# A nanobody interface with an HMA domain-containing protein

The target was an HMA domain-containing protein from Chitinophagaceae.

Target sequence: MHILVFKTNLEDMGLVHHAGRLLNPMSGIHRWNVDLHDNDNILRIEADLLVSPRQVEHLLQSAGFECEELAD

Starting nanobody, numbered sequentially along the chain: EVQLVESGGGVVQPGGSLRLSCAASGFTISTEVMYWYRQAAGIERELIATIYTPRYIKYVDSVKGRFTISRDNSENTMYLQMNSLRAEDTGLYYCARLLWGGTGERYWGQGTLVTVSS

Structure prediction before any mutation:
Amino acid sequence: MHILVFKTNLEDMGLVHHAGRLLNPMSGIHRWNVDLHDNDNILRIEADLLVSPRQVEHLLQSAGFECEELAD
Amino acid sequence: EVQLVESGGGVVQPGGSLRLSCAASGFTISTEVMYWYRQAAGIERELIATIYTPRYIKYVDSVKGRFTISRDNSENTMYLQMNSLRAEDTGLYYCARLLWGGTGERYWGQGTLVTVSS
């Protein structure tokens, strides 16, 4: 398990629900949430080690969202 | 049971230093997004610092260069080193944890009082 943290533009619940339709089917993601109180709309994901941050970035970017890992 | 307990507050002269502690129990602090907030009398809590990852830390401009977050994972404790303190830094200081449920709710500690006065 590792924690992945991203800066996004998921600024309201509608966008969060849209992102959820992309994230929820993704194998290896155990939980996630978006901090709507953070100006960077922080997306935090708990996932299997084989889930790369690049996969998450690509998935959300291909749907038109901004998504950039805050590297550890 | 999850707990956050702040300590280390006190009375200090302008230009002085304090180190605040935020002791965590019921979860592992090193894997969490953590915050420091402060609250002066009669106003809302103000975010002052965030540790998102060990290498990605943000400060508000008013404390940048004077305050430093750190963590001691063996003690499950986050710290706030406060240097060059000013009267404007007086307030109740809280640590907080970003919760997993909801849309970014915080779990709050009880706070520790910092008073900067001559």

Nothing reported here was measured, and the structures and binding outcomes alike are computed predictions.

## CDR3 and the neighbouring loops

The first design changed the binder's P to E at position 54 in CDR2, with W to Y at position 100 and G to S at position 102 in CDR3. By the model's reckoning, it was a far weaker binder than the starting nanobody, which remained the running best. The binder's W100 had lain against target I3, R31, W32, R44, I45 and E46, whereas P54 and G102 made little or no contact. A smaller ring may have covered that surface poorly, but the variant could not be placed reliably.

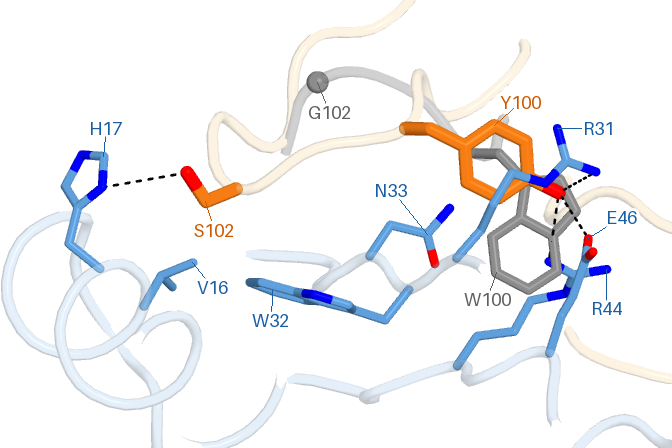
W to Y at position 100 and G to S at position 102 near target R31, W32 and N33, with old side chains gray, new ones orange and target residues blue. These views use one predicted model apiece and draw its polar contacts as dashes; the text goes by what most predictions agree on, which may be fewer bonds.

The next design combined E to A at position 32 in CDR1 with T to N at position 103 in CDR3. Its predicted affinity was lower than that of the running best. Alanine gave up a salt bridge to target R44, while asparagine preserved threonine's contacts with target M13 and L36. The lost charge pair seemed the likelier cause, despite a new hydrogen bond from binder T53 to target D72.

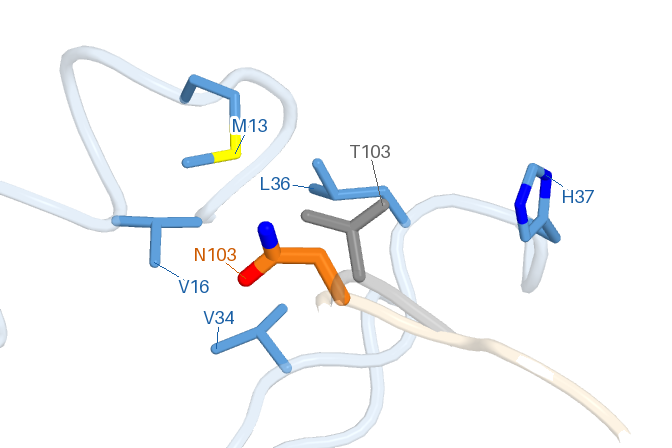
T to N at position 103, beside target M13 and L36.

After two CDR3 replacements, L to T at position 98 and E to K at position 105, computed affinity turned out lower. Leucine had rested against target D35 and R44, which threonine only grazed, and binder W100 lost its backbone hydrogen bond to target N33. Either residue at position 105 scarcely reached target H37, suggesting that the shorter side chain at 98 mattered more.

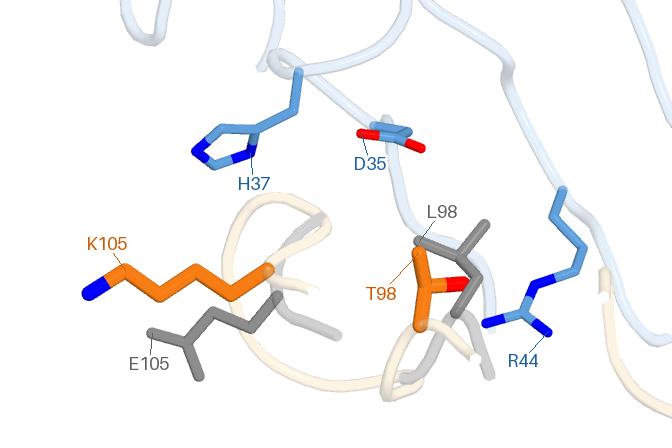
L to T at position 98 and E to K at position 105, with target D35, H37 and R44.

Changing P to V at position 54 and E to T at position 105 left predicted binding about the same, and the running best was retained. Valine brushed target D72, and threonine lost a marginal contact with target H37, so both positions appeared peripheral. Binder K58 gained a salt bridge to target D38, while binder T53 left target V5.

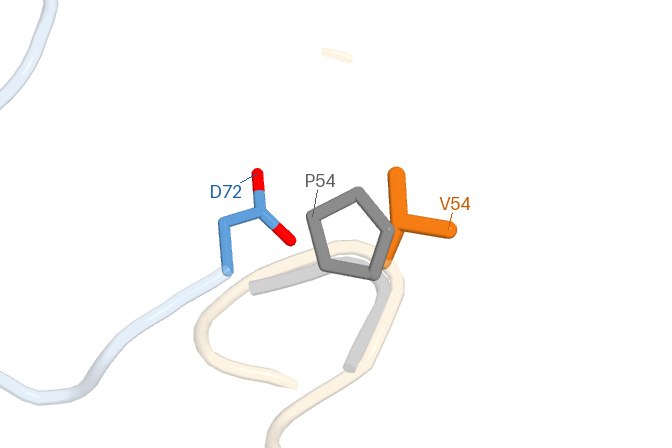
P to V at position 54, near target D72.

## CDR1 and CDR2 along the target's strands and acidic loops

Another design changed T to D at position 31 and V to T at position 33 in CDR1, with R to Y at position 55 in CDR2. The model judged it a stronger binder, and it became the running best. Aspartate settled against target I3, previously only grazed, and made a backbone hydrogen bond to target R44, despite the like charge of target E46 nearby. Position 33 remained lightly engaged, and position 55 stayed against target D72. The pose also shifted, bringing binder Y35 and Y52 into fuller contact with target D35 while binder E32 lost its salt bridge. The gain may have reflected this repositioning, and no single replacement could be credited.

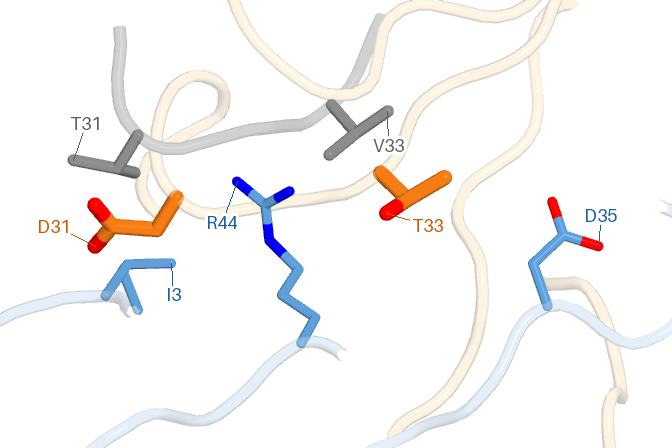
T to D at position 31 and V to T at position 33, with target I3, D35 and R44.

With Y to R at position 52 in CDR2 and R to Q at position 97 in CDR3, modelled affinity appeared far lower than that of the running best. Tyrosine had hydrogen-bonded to target D35 and D38, whereas arginine kept only the contact with target I42. Glutamine removed a like-charge approach to target R31. The tyrosine's fit probably counted for more than a positive charge beside the acidic loop.

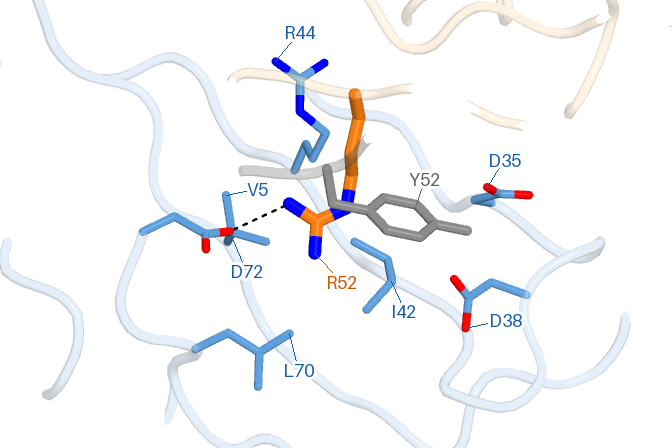
Y to R at position 52, among target D35, D38 and I42.

Following Y to R at position 55, a reversion, and T to S at position 103, predicted affinity proved higher, and both were carried forward. Either residue at 55 lay against target D72, although arginine plausibly suited its charge better. Serine lightly touched target M13, where threonine by then had no stable contact, and binder R106 came to rest on target H37. These small changes did not clearly explain the gain.

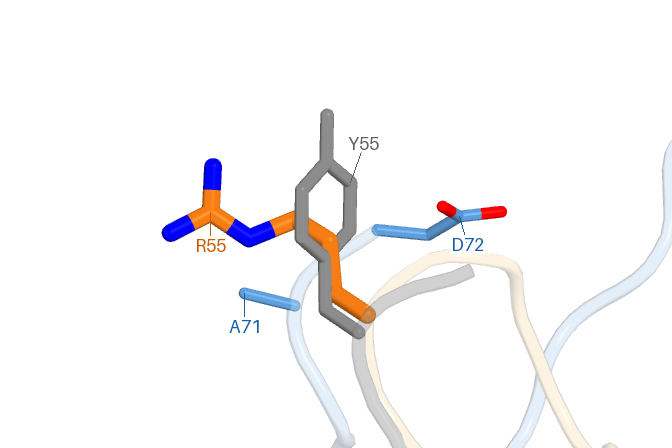
Y to R at position 55, beside target A71 and D72.

Introducing T to W at position 33, T to V at position 53 and R to H at position 106, one in each CDR, sent predicted binding sharply down. The former residues had respectively hydrogen-bonded to target R44, contacted target V5 and formed a salt bridge with target D35. Crowding by tryptophan or loss of the polar pairings may have been responsible, but no dependable pose emerged.

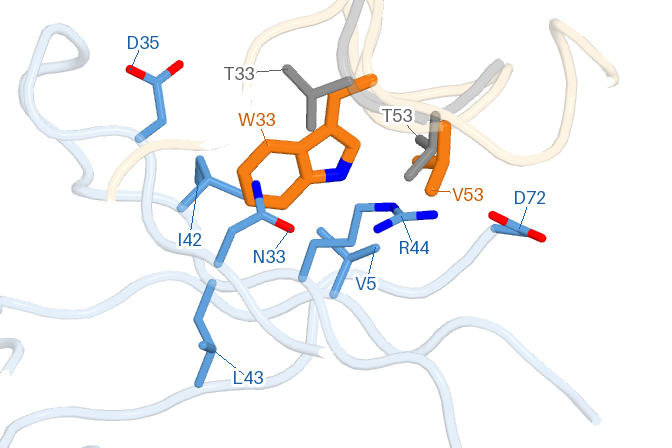
T to W at position 33 and T to V at position 53, near target V5, D35 and R44.

A design with Y to M at position 56 in CDR2 and L to Y at position 98 was, by the model's estimate, a far weaker binder than the running best. Binder Y56 had contacted target K7, I42 and L70 and hydrogen-bonded to target D40, while binder L98 lay against target N33 and D35. Methionine lacks the ring and hydroxyl, and tyrosine may have been too bulky at 98, although the variant's placement was too uncertain to tell.

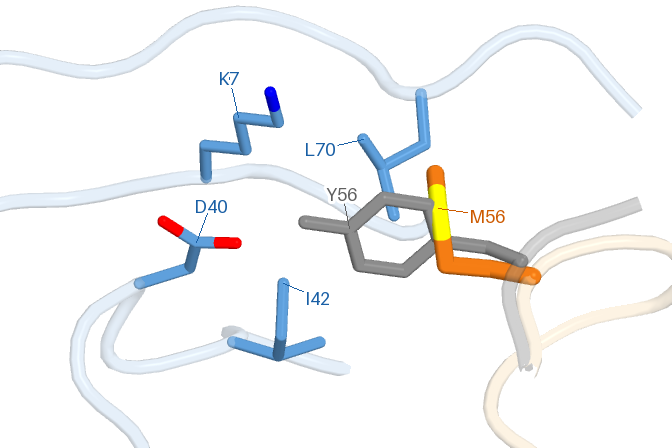
Y to M at position 56, with the variant laid onto the earlier design's pose beside target K7, D40, I42 and L70.

For T to N at position 33 and Y to D at position 35, both in CDR1, computed affinity seemed essentially unchanged, and neither was kept. The hydrogen bond from position 33 moved from target R44 to target D35. The binder's new aspartate lost tyrosine's bond to that same target residue and placed a like charge beside it. A new hydrogen bond between binder Y37 and target H37 may have helped compensate.

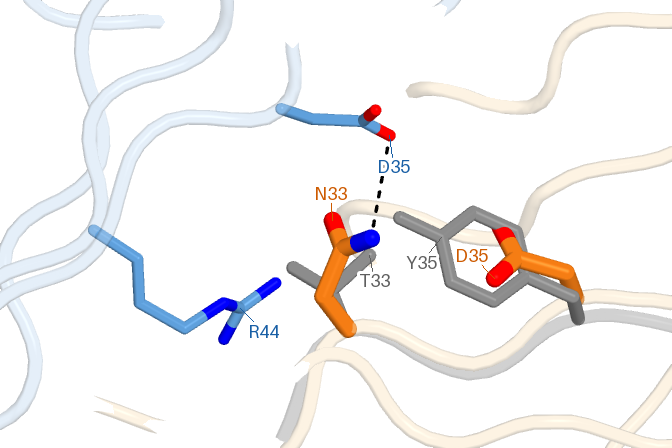
T to N at position 33 and Y to D at position 35, facing target D35 and R44.

After Y to M at position 52, Y to N at position 56 and G to L at position 102, expected affinity came out far lower. The CDR2 replacements kept contact with target I42 and L70 but forfeited hydrogen bonds to target D35 and D40. Asparagine bonded to the backbone of target A71, and leucine added packing against target M13, V16 and W32. These additions apparently could not make up for the two tyrosines.

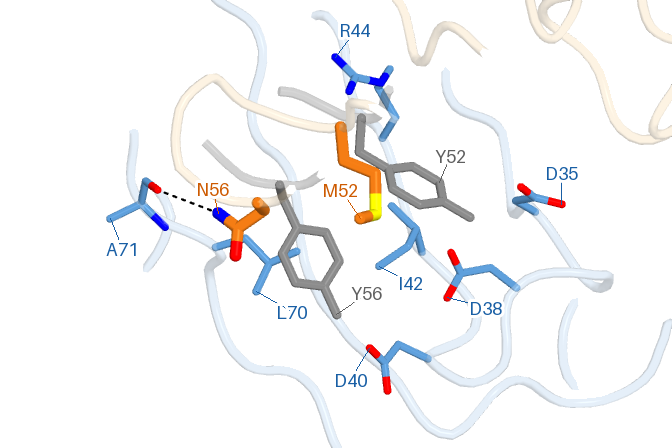
Y to M at position 52 and Y to N at position 56, with target D35, D40, I42 and L70.

## CDR3 beside the target's helix and the W32 to H37 segment

Changing G to D at position 102 and G to S at position 104 raised predicted binding, and this design became the running best. Both glycines had only skimmed the target. Aspartate now hydrogen-bonded to H17 in the target's helix and lay against target W32, while serine bonded to the backbone of target V34 and L36 and made a backbone hydrogen bond with target H37. Short polar side chains seemed to reach previously unused partners, although their contributions were not separated.

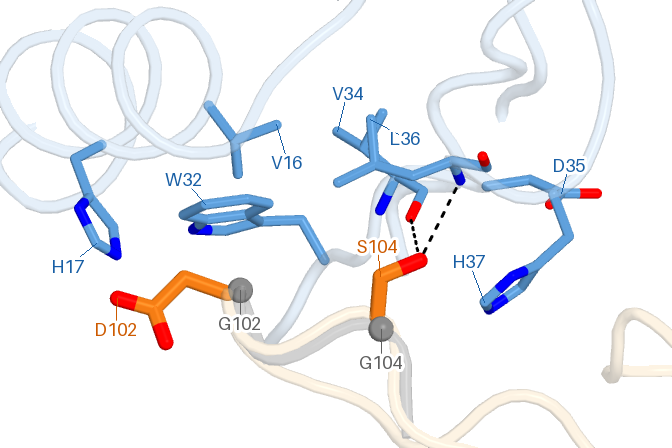
G to D at position 102 and G to S at position 104, with target H17, W32, V34 and L36.

The design carrying T to W at position 33 and S to G at position 104 was modelled as a far weaker binder than the running best. Glycine lost all of serine's contacts. Tryptophan spread across target D35, I42, L43 and R44, but threonine's hydrogen bond disappeared, and binder D31 lost its hold on target I3 and R44. The large ring may have displaced CDR1 while CDR3 lost an anchor.

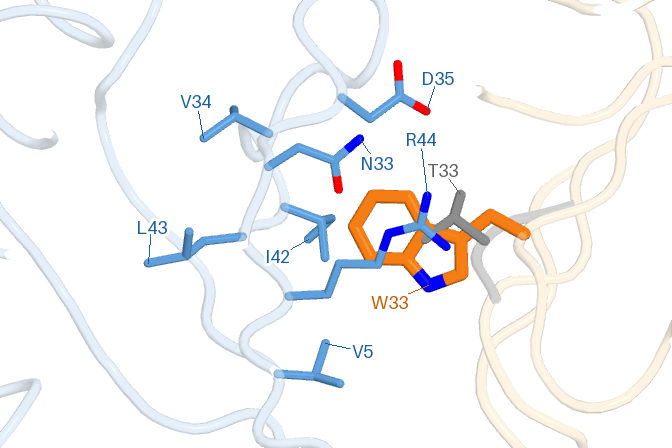
T to W at position 33, against target D35, I42, L43 and R44.

With L to R at position 98 and D to E at position 102, predicted affinity fell far below that of the running best. Arginine reached the backbone of target V34 but lost leucine's packing against target D35. Glutamate did not keep the hydrogen bond to target H17, and binder G101 lost its backbone pairing with target W32. Both longer side chains may have disturbed the seating of the loop.

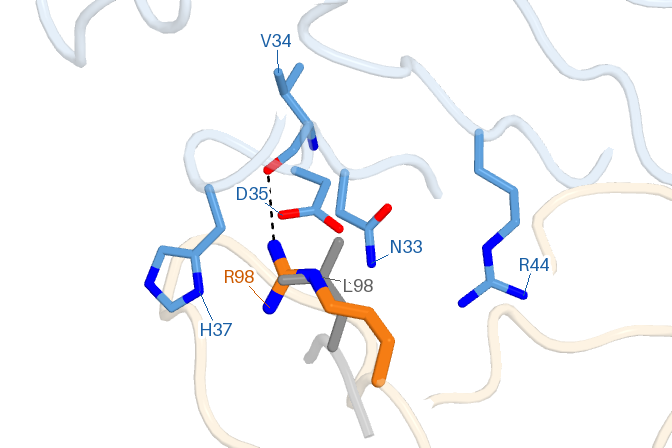
L to R at position 98, beside target N33, V34 and D35.

Following R to I at position 55, R to F at position 97 and L to G at position 99, computed affinity turned out far lower. Local contacts offered little explanation, since position 55 still met target D72, position 99 kept its backbone bond to target N33, and a like charge near target R31 was gone. Elsewhere, binder Y56 and D102 lost their hydrogen bonds to target D40 and H17, perhaps reflecting a broader loosening of the loops.

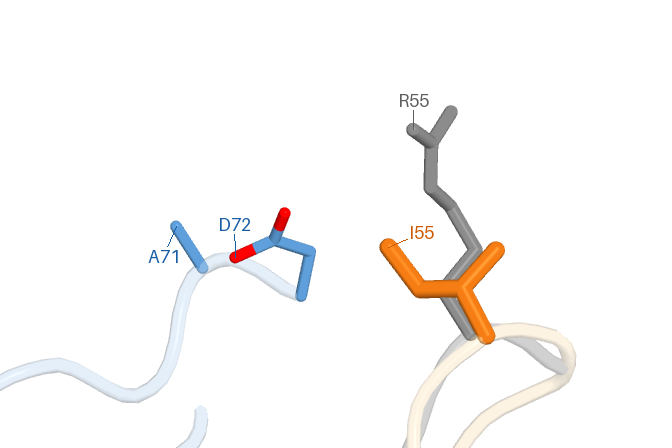
R to I at position 55, with the old binder laid onto the new pose near target A71 and D72.

Changing W to H at position 100 and S to V at position 104 greatly reduced predicted binding. Histidine hydrogen-bonded to target R31 but no longer covered target W32, N33, R44 or E46. Valine, lacking a hydroxyl, kept only the backbone bond to target H37. Both the smaller ring and the lost bonds to the target's backbone plausibly contributed.

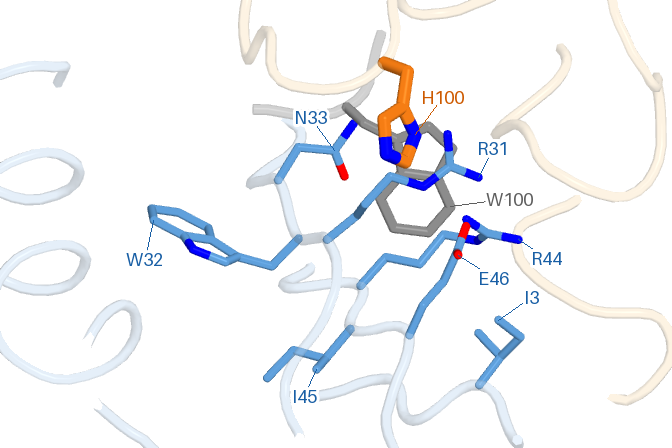
W to H at position 100, among target R31, W32, N33, R44 and E46.

## The interface as a whole

The best design overall carried T to D at position 31, V to T at position 33, G to D at position 102, T to S at position 103 and G to S at position 104. It was predicted to bind far more strongly than the starting nanobody, with a confidently modelled interface.

Its sequence was: EVQLVESGGGVVQPGGSLRLSCAASGFTISDETMYWYRQAAGIERELIATIYTPRYIKYVDSVKGRFTISRDNSENTMYLQMNSLRAEDTGLYYCARLLWGDSSERYWGQGTLVTVSS

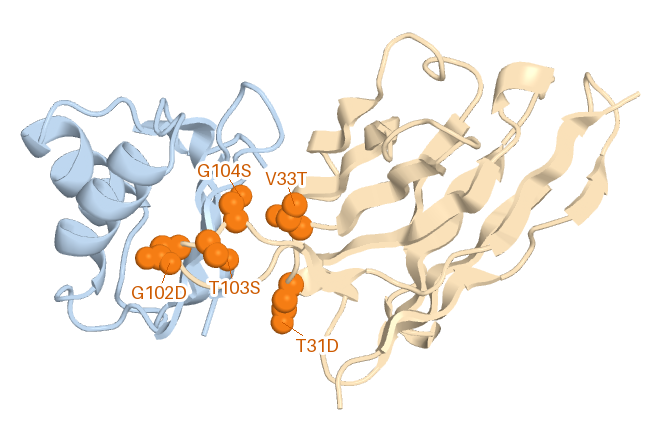
The whole final complex, with the target pale blue, the binder pale orange and side chains that differ from the start as orange spheres.

Because replacements were always made in groups, the preferences of individual positions remained inferences. In CDR3, the predictions favored leucine at 98 against target N33 and D35, and tryptophan at 100 across the target's strands. They also favored short polar residues further along the loop, with aspartate at 102 for target H17 and serine at 104 for the backbone of target V34 and L36.

In CDR2, the favored residues were tyrosines at 52 and 56, which combined packing on target I42 and L70 with hydrogen bonds to target D35 and D40. Binder R55 and K58 supplied positive charge near the target's acidic loops. In CDR1, the preferred arrangement had aspartate at 31 against target I3 and a small residue at 33 near target R44, while binder positions 35, 54 and 105 each tolerated a change in at least one combination.

The predictions disfavored designs with tryptophan at 33, a smaller ring at 100, or the loss of L98, Y52 or Y56. Added bulk or a nominally complementary charge did not rescue designs that gave up these closely fitted contacts.